# Design review: a nanobody against a YlxQ family RNA-binding protein

The surface under review belongs to a YlxQ family RNA-binding protein from Bacillales. It comprises a short β-strand, the loops at either end of it and parts of the surrounding helices. The binder is a 125-residue nanobody.

Target sequence: MKKQSNWESILGLAQRAGKIISGEELVVREIRRKKARLVLLAGDASENTKKKITDKAHYYKVPVVFVDNRASLGHAIGKEHRVTAAVLDEGFANKLIAILGQ

Starting binder: QVQLVESGGGSVQAGGSLRLSCVASGDLSRFFALGWFRQAPGKEREGVAALLNFVGKTYYADSVKGRFTVSLDNAKNTVYLQMNSLKPEDTALYYCAANKAISLSGGLLGNYDYWGQGTQVTVSA

Computed backbone of the complex, before any changes:
């Protein structure tokens, strides 16, 4: 409840600051460009998508966080449904990781 | 398929120390989250400690903070849990767990897909 609200608030701020991109192709691109600092992945994504994104992020040493589903991820960044997104700012990424470790 | 095998459990008196080891059949560098869980008789499994591989950040349950230390030795493909100042309430079956990601659901960085069979730790008063 409050923990979910905290991460949604941080994502909302990051989105408003222009530090979020979403969509599989864009996320993979920003991982490869070494600009992605954290990858968010919906738990209801297909197994193929989960494997593709997770393997790519692992290779480039980018942390991956699962969120419950695509509706939750989309809503947190002001959209309807999103399977994956990337945080492009280290400060926001570190805050998200700190909260999720609780 | 990745298999995790814990070792180092045993019996010890309160105040004593034990070091648990978890060896993976596959390369542990493939996992982002590495964790230790425990289950005491009649209780639910609970998270004890976790380590984020590439970031080097560690997390601990409040009940073990300051007493337990999780670490990773990539060369030996082994995750360790150093347990100091052990108390009778630390008695439990201890599990090593790993995942390629962290999750919002579940304790100590979420749900883990890979689990060991556990090693027993018994702390007598």
């Amino acid at each position: 409840m409050k923990k979910q609200s905290n991460w949604e608030s941080i994502l909302g701020l990051a989105q408003r600051a222009g530090k979020i991109i979403s969509g599989e192709e864009l996320v993979v691109r920003e991982i490869r460009r070494k600009k992605a600092r954290l990858v968010l992945l919906a738990g209801d994504a297909s197994e193929n998508t989960k494997k593709k994104i997770t393997d790519k992020a692992h290779y480039y040493k980018v942390p991956v966080v699962f969120v419950d589903n695509r509706a939750s991820l989309g809503h947190a960044i002001g959209k309807e449904h999103r399977v994956t997104a990337a945080v492009l700012d280290e400060g926001f990424a570190n805050k998200l990781i700190a909260i999720l470790g609780q | 398929q990745v298999q995790l095998v814990e070792s180092g459990g045993g019996s010890v008196q309160a105040g004593g120390s034990l070091r648990l080891s978890c060896v993976a059949s596959g390369d542990l560098s493939r996992f982002f989250a590495l964790g230790w869980f425990r289950q005491a008789p009649g209780k639910e499994r609970e998270g004890v400690a976790a380590l984020l591989n590439f970031v080097g950040k560690t997390y601990y349950a409040d009940s073990v903070k300051g007493r337990f230390t999780v670490s990773l030795d990539n060369a030996k493909n082994t995750v360790y849990l150093q347990m100091n100042s052990l108390k009778p309430e630390d008695t439990a079956l201890y599990y090593c767990a790993a995942n390629k990601a962290i999750s919002l659901s579940g304790g100590l960085l979420g749900n883990y897909d890979y689990w060991g069979q556990g090693t027993q730790v018994t702390v007598s008063a």

All structures and binding effects here are predicted, and none is measured. Numbering runs sequentially along each chain, without an antibody scheme. Each step is compared with the baseline, the best design so far, and its substitutions, always in the binder, carry forward only where stated.

## 1. K100G

My guess is that K100G leaves binding about unchanged. It removes a long, positively charged side chain from CDR3. Neither the starting binder nor the variant settles reliably on the target, so the step says little about this lysine.

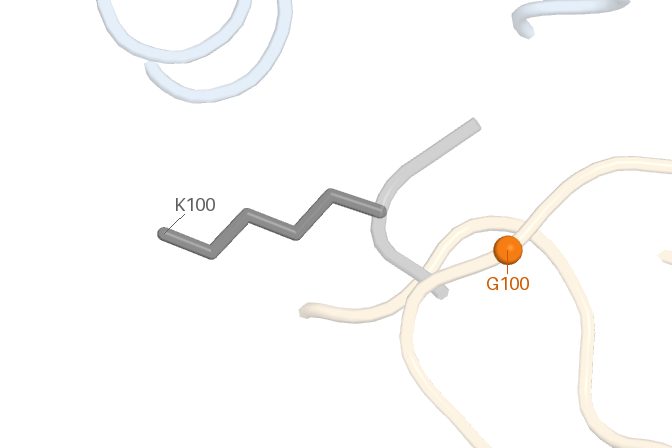
K100G with the old binder laid onto the new pose and no target residue near enough to draw; close-ups show old side chains in gray, new ones in orange and target residues in blue. The close-ups each come from a single predicted structure, whose polar contacts are dashed; the description keeps to bonds found in a majority of the models.

## 2. G110S

Judged against the baseline, the G110S variant's predicted hold on the target is much firmer. The binder now finds a credible pose, although this CDR3 serine makes no persistent contact with the target. Serine allows fewer backbone conformations than glycine, so it may help organize the loop. G110S enters the baseline.

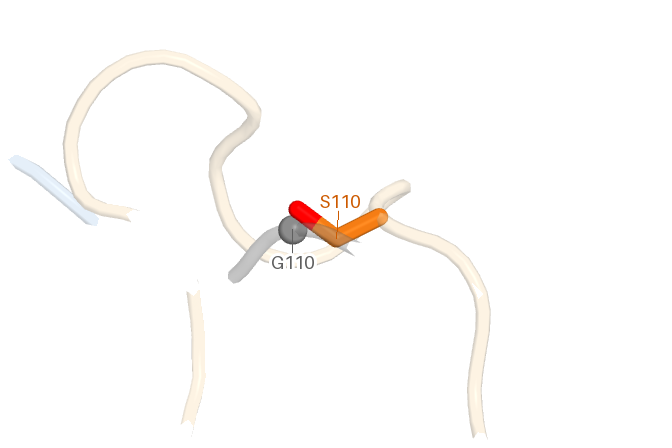
G110S, with no target residue within drawing range.

## 3. A101G and L108I

Expected effect on affinity of A101G with L108I: beneficial. In CDR3, glycine only grazes target V64 and F66, where alanine sat snugly. Isoleucine keeps leucine's contact with target L100 and adds a hydrogen bond between their backbones. Binder K100 loses its salt bridge to target D55, and binder L104 leaves target L96 and I99. The new bond may help offset these losses, but this step cannot apportion credit. Both substitutions are kept.

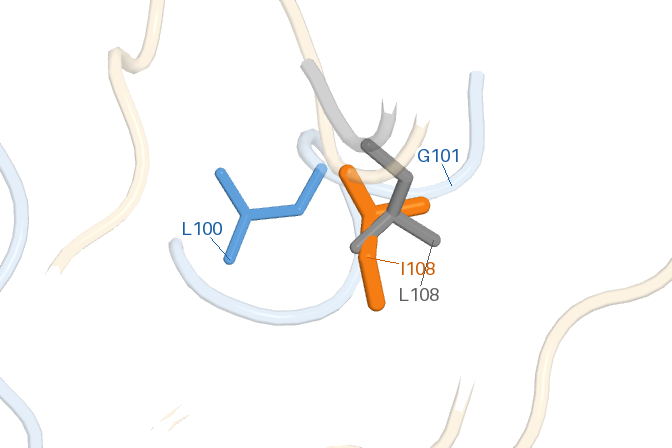
L108I beside target L100 and G101.

## 4. F54W and S103T

The variant with F54W and S103T is predicted to be strongly affinity-lowering. In CDR2, F54 lies against target H58, K61, V62 and P63, while tryptophan retains only H58 and P63. In CDR3, threonine rests on target F66, which serine merely brushes. The larger ring may fit its site poorly, though either substitution could be responsible.

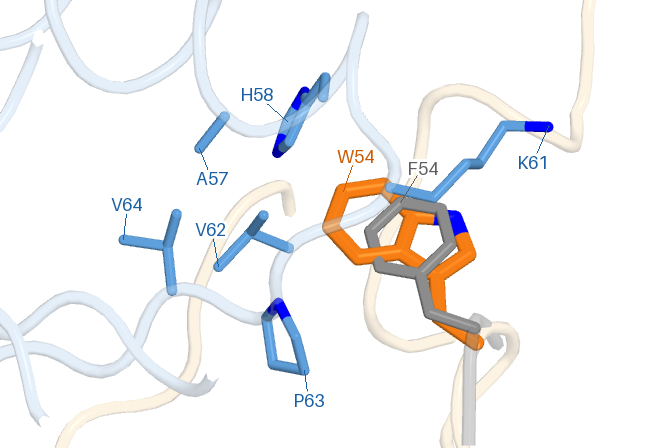
F54W with target A57, H58, K61, V62, P63 and V64.

## 5. F54S and I102T

Compared with the baseline, the binder carrying F54S and I102T shows a large loss of predicted affinity. No dependable pose remains. The baseline has F54 covering target H58, K61, V62 and P63, and CDR3's I102 touching target L100 while its backbone bonds to target F66. Making both side chains smaller and polar probably gives up too much hydrophobic burial.

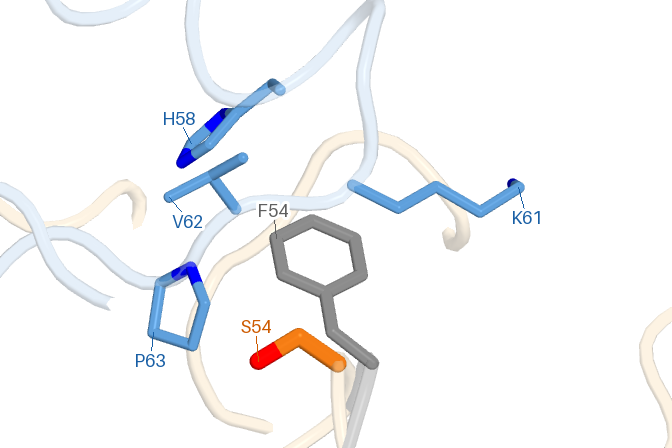
F54S laid onto the earlier pose, with target H58, K61, V62 and P63.

## 6. I108L

For I108L, modelled binding to the target is lower. Both residues touch target L100 and bond to its backbone, so the contacts do not explain the drop. Isoleucine's β-branch may hold the loop in a better shape. This reversal suggests that L108I contributes to the gain in step 3.

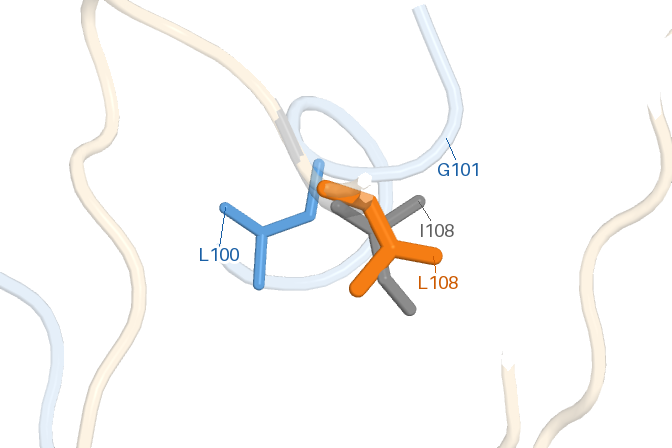
I108L next to target L100 and G101.

## 7. I102M and G107L

My guess is that I102M with G107L greatly weakens binding. The pose becomes unreliable. In the baseline, I102 bonds to the backbone of target F66 and meets target L100, which binder G107 just skims. Flexible methionine may brace CDR3 less well, or leucine may crowd a spot suited to glycine.

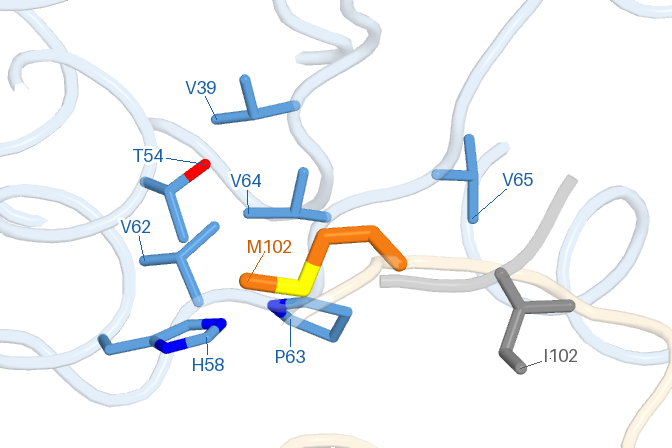
I102M laid onto the earlier pose, with target V39, T54, H58, V62, P63, V64 and V65.

## 8. F54G

With F54G, the predicted hold on the target is far looser than the baseline's. Glycine keeps none of the ring's contacts with target H58, K61, V62 and P63. Binder V55 reaches target P63, but binder F32 leaves target L100 and binder K100 leaves target H58. This lone substitution isolates F54, which appears to help seat the other loops as well as its own.

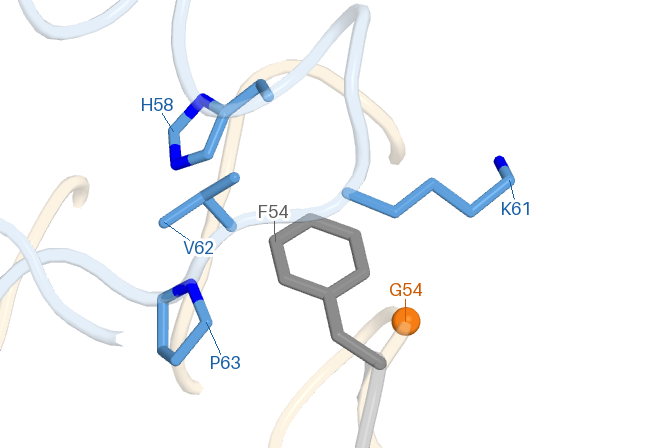
F54G facing target H58, K61, V62 and P63.

## 9. N99T

Expected effect on affinity of N99T: beneficial. Neither residue, at the base of CDR3, stays in touch with the target. However, R30 in the binder's CDR1 now lies along target H58 and K61 and hydrogen-bonds to the backbone of target Y59. Binder F54 and K100 give up a contact and a backbone hydrogen bond, respectively, with target H58. Threonine presumably acts by adjusting how the loops sit. N99T joins the baseline.

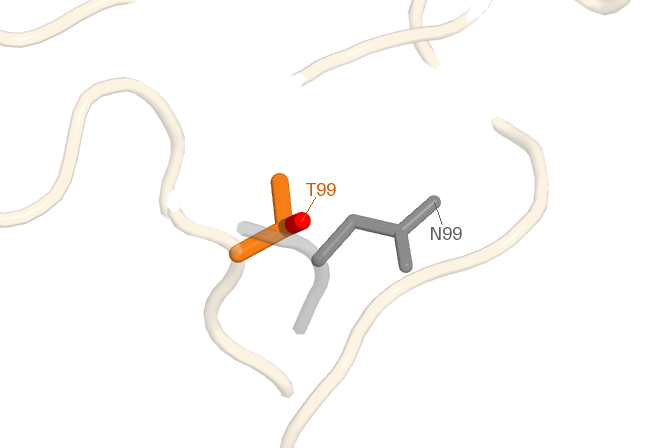
N99T, with no target residue close enough to show.

## 10. F32L

Variant F32L is predicted to be sharply affinity-lowering. This CDR1 phenylalanine spans target P63, V64 and L100, whereas leucine reaches only P63. Binder L52 picks up target L100, but binder R30 loses target Y59 and K61, and binder F31 loses target H58. Leucine is hydrophobic too, so the ring's reach and flat shape seem to matter.

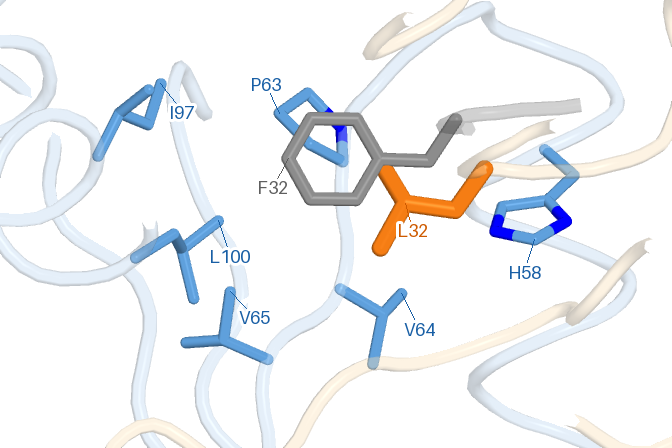
F32L with target H58, P63, V64, V65, I97 and L100.

## 11. G101V and S103Y

Relative to the baseline, the binder carrying G101V and S103Y shows essentially no change in predicted affinity. Both CDR3 positions go from glancing contact to close packing: valine against target F66, and tyrosine against target G43, F66, V67 and D68. The pose shifts, giving binder S29, F32 and L52 new contacts, while binder R30 loses target Y59 and K61 and binder F31 loses target H58. Gains and losses apparently cancel, and the baseline stands.

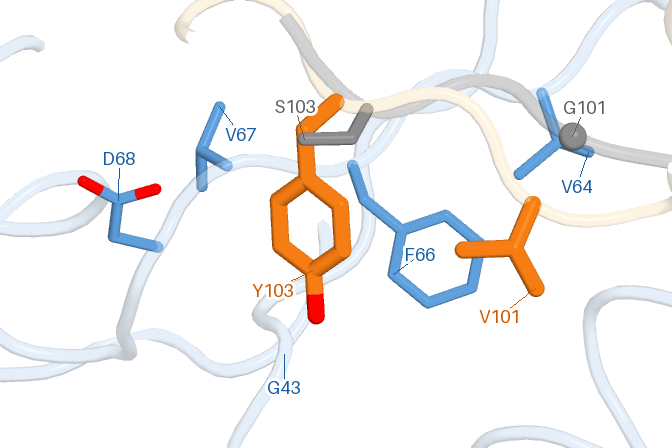
S103Y and G101V with target G43, V64, F66, V67 and D68.

## 12. F54S and Y59I

For F54S with Y59I, both in CDR2, computed binding is much lower. Serine keeps target P63 but not K61 or V62. Isoleucine still touches target G101, as the tyrosine does. Binder R30 and F31 also lose contacts around target H58. Step 8 makes the missing F54 ring a likely cause, though Y59I may contribute.

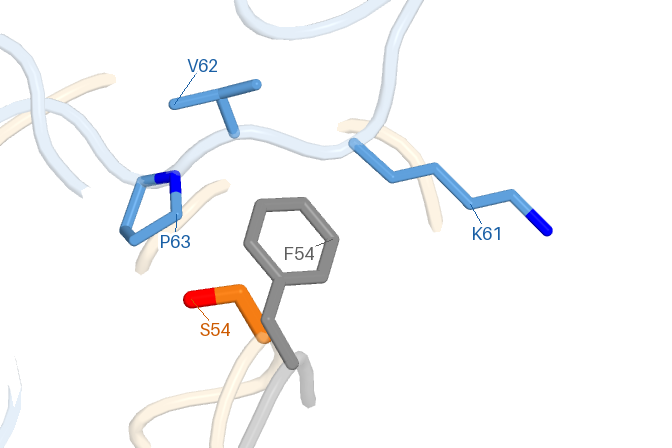
F54S beside target K61, V62 and P63.

## 13. F31M

My guess is that F31M weakens binding substantially. In CDR1, F31 rests against target H58, and methionine makes no lasting contact. Binder R30 also slips off target H58 and K61, although binder K100 gains a backbone hydrogen bond with that histidine. A rigid aromatic ring probably suits the histidine, and supports the neighbouring arginine, better than a flexible chain.

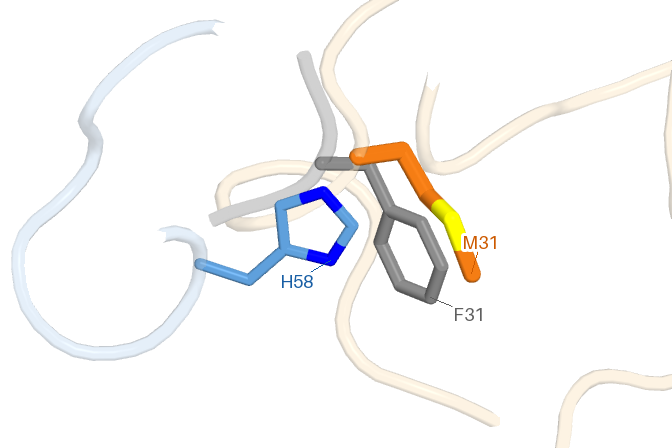
F31M near target H58.

## 14. K100S

Set against the baseline, the K100S variant's modelled hold is looser. Lysine runs along target T54 and H58 and forms a salt bridge with target D55. Serine offers only a hydrogen bond to H58, and binder F32 loses target V64. Length and charge appear useful once the binder has a settled pose, which it lacks in step 1.

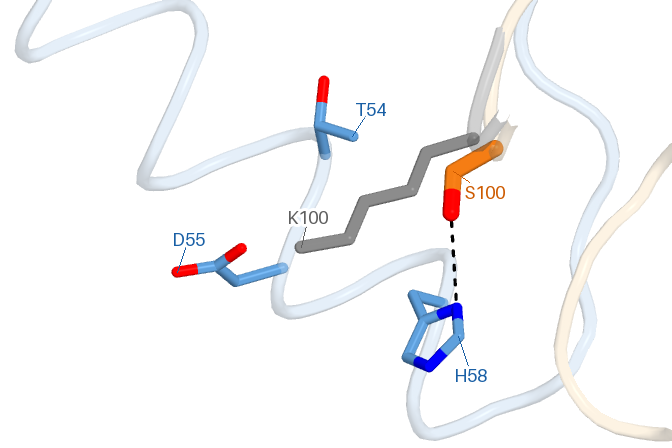
K100S with target T54, D55 and H58.

## 15. F32I and L104V

Expected effect on affinity of F32I with L104V: strongly detrimental. In CDR3, valine keeps leucine's contacts with target W7, V65, I99 and L100 and its backbone bond to F66, and adds target V67. In CDR1, isoleucine keeps target V64 and gains H58 but gives up P63 and L100. Binder L52 and F54 gain contacts while R30 and F31 lose some. The resemblance to step 10 points toward F32I, without clearing L104V.

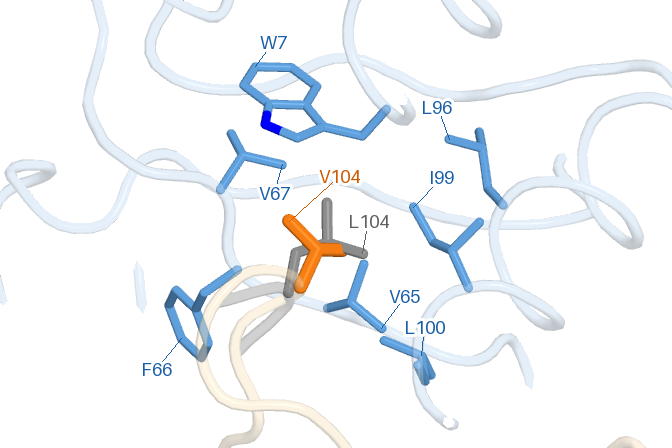
L104V among target W7, V65, F66, V67, L96, I99 and L100.

## 16. R30K and I108L

The variant with R30K and I108L is predicted to be markedly affinity-lowering. Lysine preserves the charge and the backbone hydrogen bond with target H58, but not arginine's packing against H58 and K61 or its bond to target Y59. Leucine retains target L100 and adds target G101. Binder F31, F32 and L104 each lose ground. I108L alone is unfavorable in step 6, and losing arginine's broad, hydrogen-bonding tip plausibly adds to the cost.

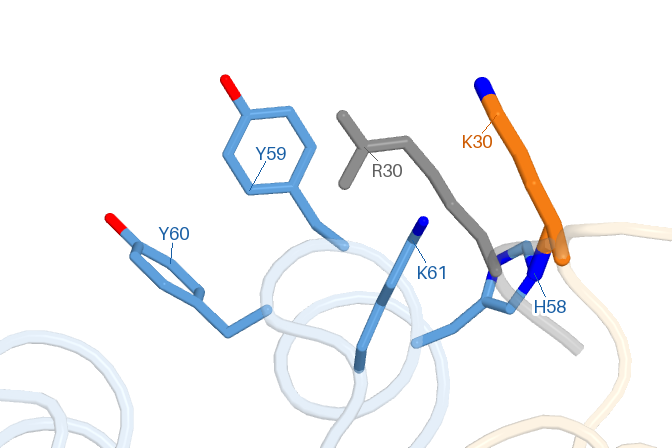
R30K alongside target H58, Y59, Y60 and K61.

## 17. F54I and S103V

In comparison to the baseline, the binder carrying F54I and S103V shows a steep loss of predicted affinity. It has no trustworthy pose to inspect. The baseline's F54 covers target K61, V62 and P63, while its S103 lightly meets target F66 and L100. Branched isoleucine may be a poor stand-in for a flat ring, though valine's share is unknown.

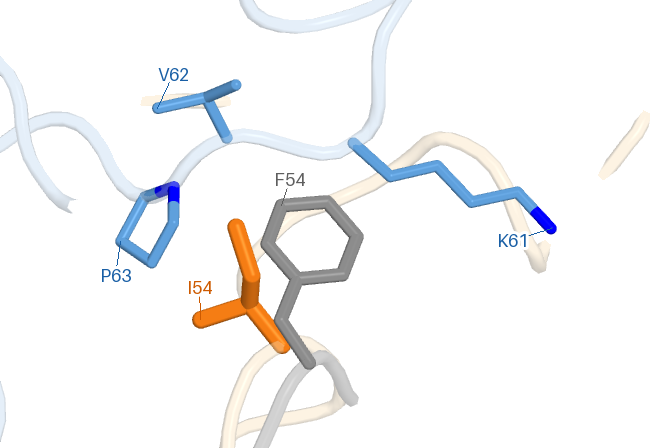
F54I laid onto the earlier pose, with target K61, V62 and P63.

## 18. Y59P

For Y59P, predicted binding is far lower. The binder's tyrosine rests on target G101, and proline makes no sustained contact. Binder R30 loses its side-chain grip on target H58, Y59 and K61, while binder F54 and K100 pick up H58. Proline lacks a backbone NH and may distort the strand leaving CDR2.

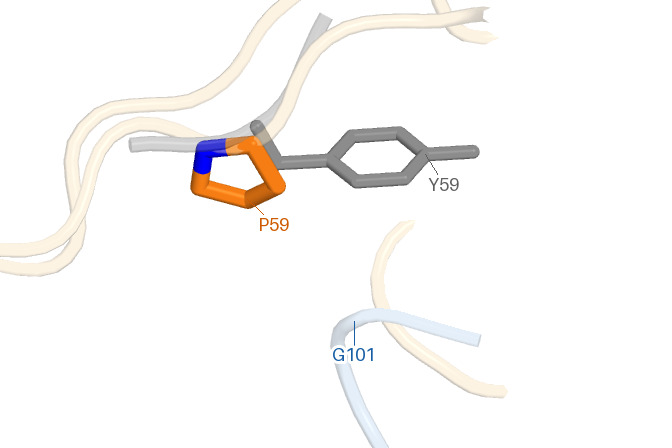
Y59P near target G101.

## 19. I108V and L109F

My guess is that I108V with L109F strengthens binding. Valine remains β-branched and keeps both the contact and the backbone bond with target L100. Position 109 has no stable target contact with either residue, but binder N111 now meets target F66. A better-seated CDR3 could explain this, though neither substitution is tested alone. Both are retained.

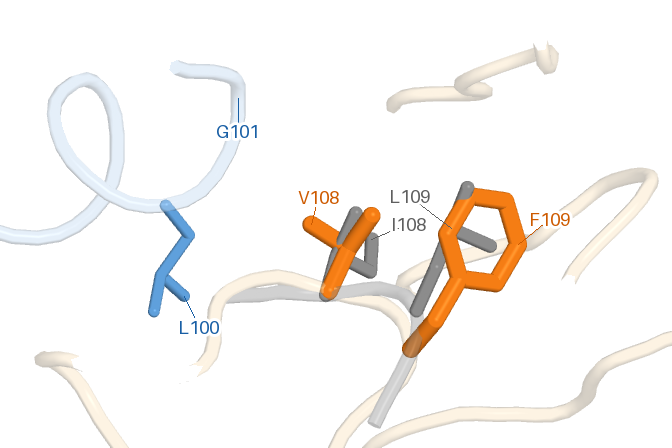
I108V and L109F with target L100 and G101.

## The resulting design

The best design combines G110S, A101G, N99T, L108V and L109F, all in CDR3. It has a confidently modelled interface and is predicted to bind far better than the start.

Final binder: QVQLVESGGGSVQAGGSLRLSCVASGDLSRFFALGWFRQAPGKEREGVAALLNFVGKTYYADSVKGRFTVSLDNAKNTVYLQMNSLKPEDTALYYCAATKGISLSGGVFSNYDYWGQGTQVTVSA

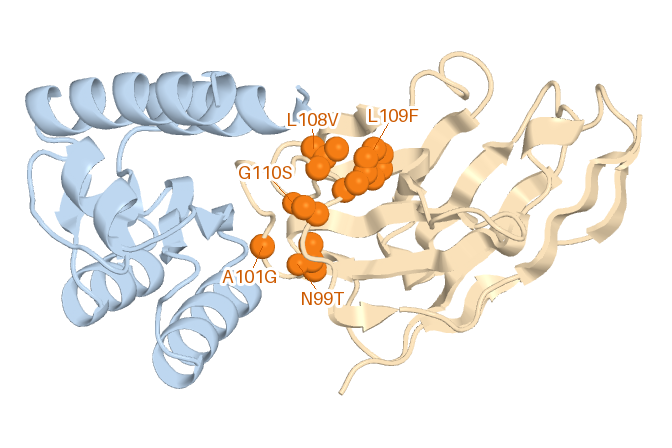
The whole final complex, with the target in pale blue, the binder in pale orange and side chains that differ from the start as orange spheres.

## What this target wants from a binder

The predictions favor aromatic rings across the target's stretch from H58 to V64: binder F31 on H58, F54 on K61, V62 and P63, and F32 on P63, V64 and L100. Beside them, they favor arginine at binder position 30 to reach the backbone of target Y59, and lysine at 100 to pair with target D55. Binder Y59 covers target G101.

Along the target's strand and C-terminal helix, the models favor backbone pairing supported by aliphatic side chains. Binder I102 and L104 bond to the strand at target F66 and lie against target L100, with L104 also reaching W7 and I99. Binder position 108 bonds to the backbone of target L100 and does best with β-branched isoleucine or valine. Binder T99 and S110 seem to help indirectly, by shaping CDR3.

The predictions argue against replacing binder F31, F32 or F54, and against proline at binder 59, serine at 100 or leucine at 108. Changes at binder R30, I102, L104 and G107 also warrant caution, though their costs are seen only in combinations. Extra bulk at binder 101 and 103 adds contacts without a predicted gain.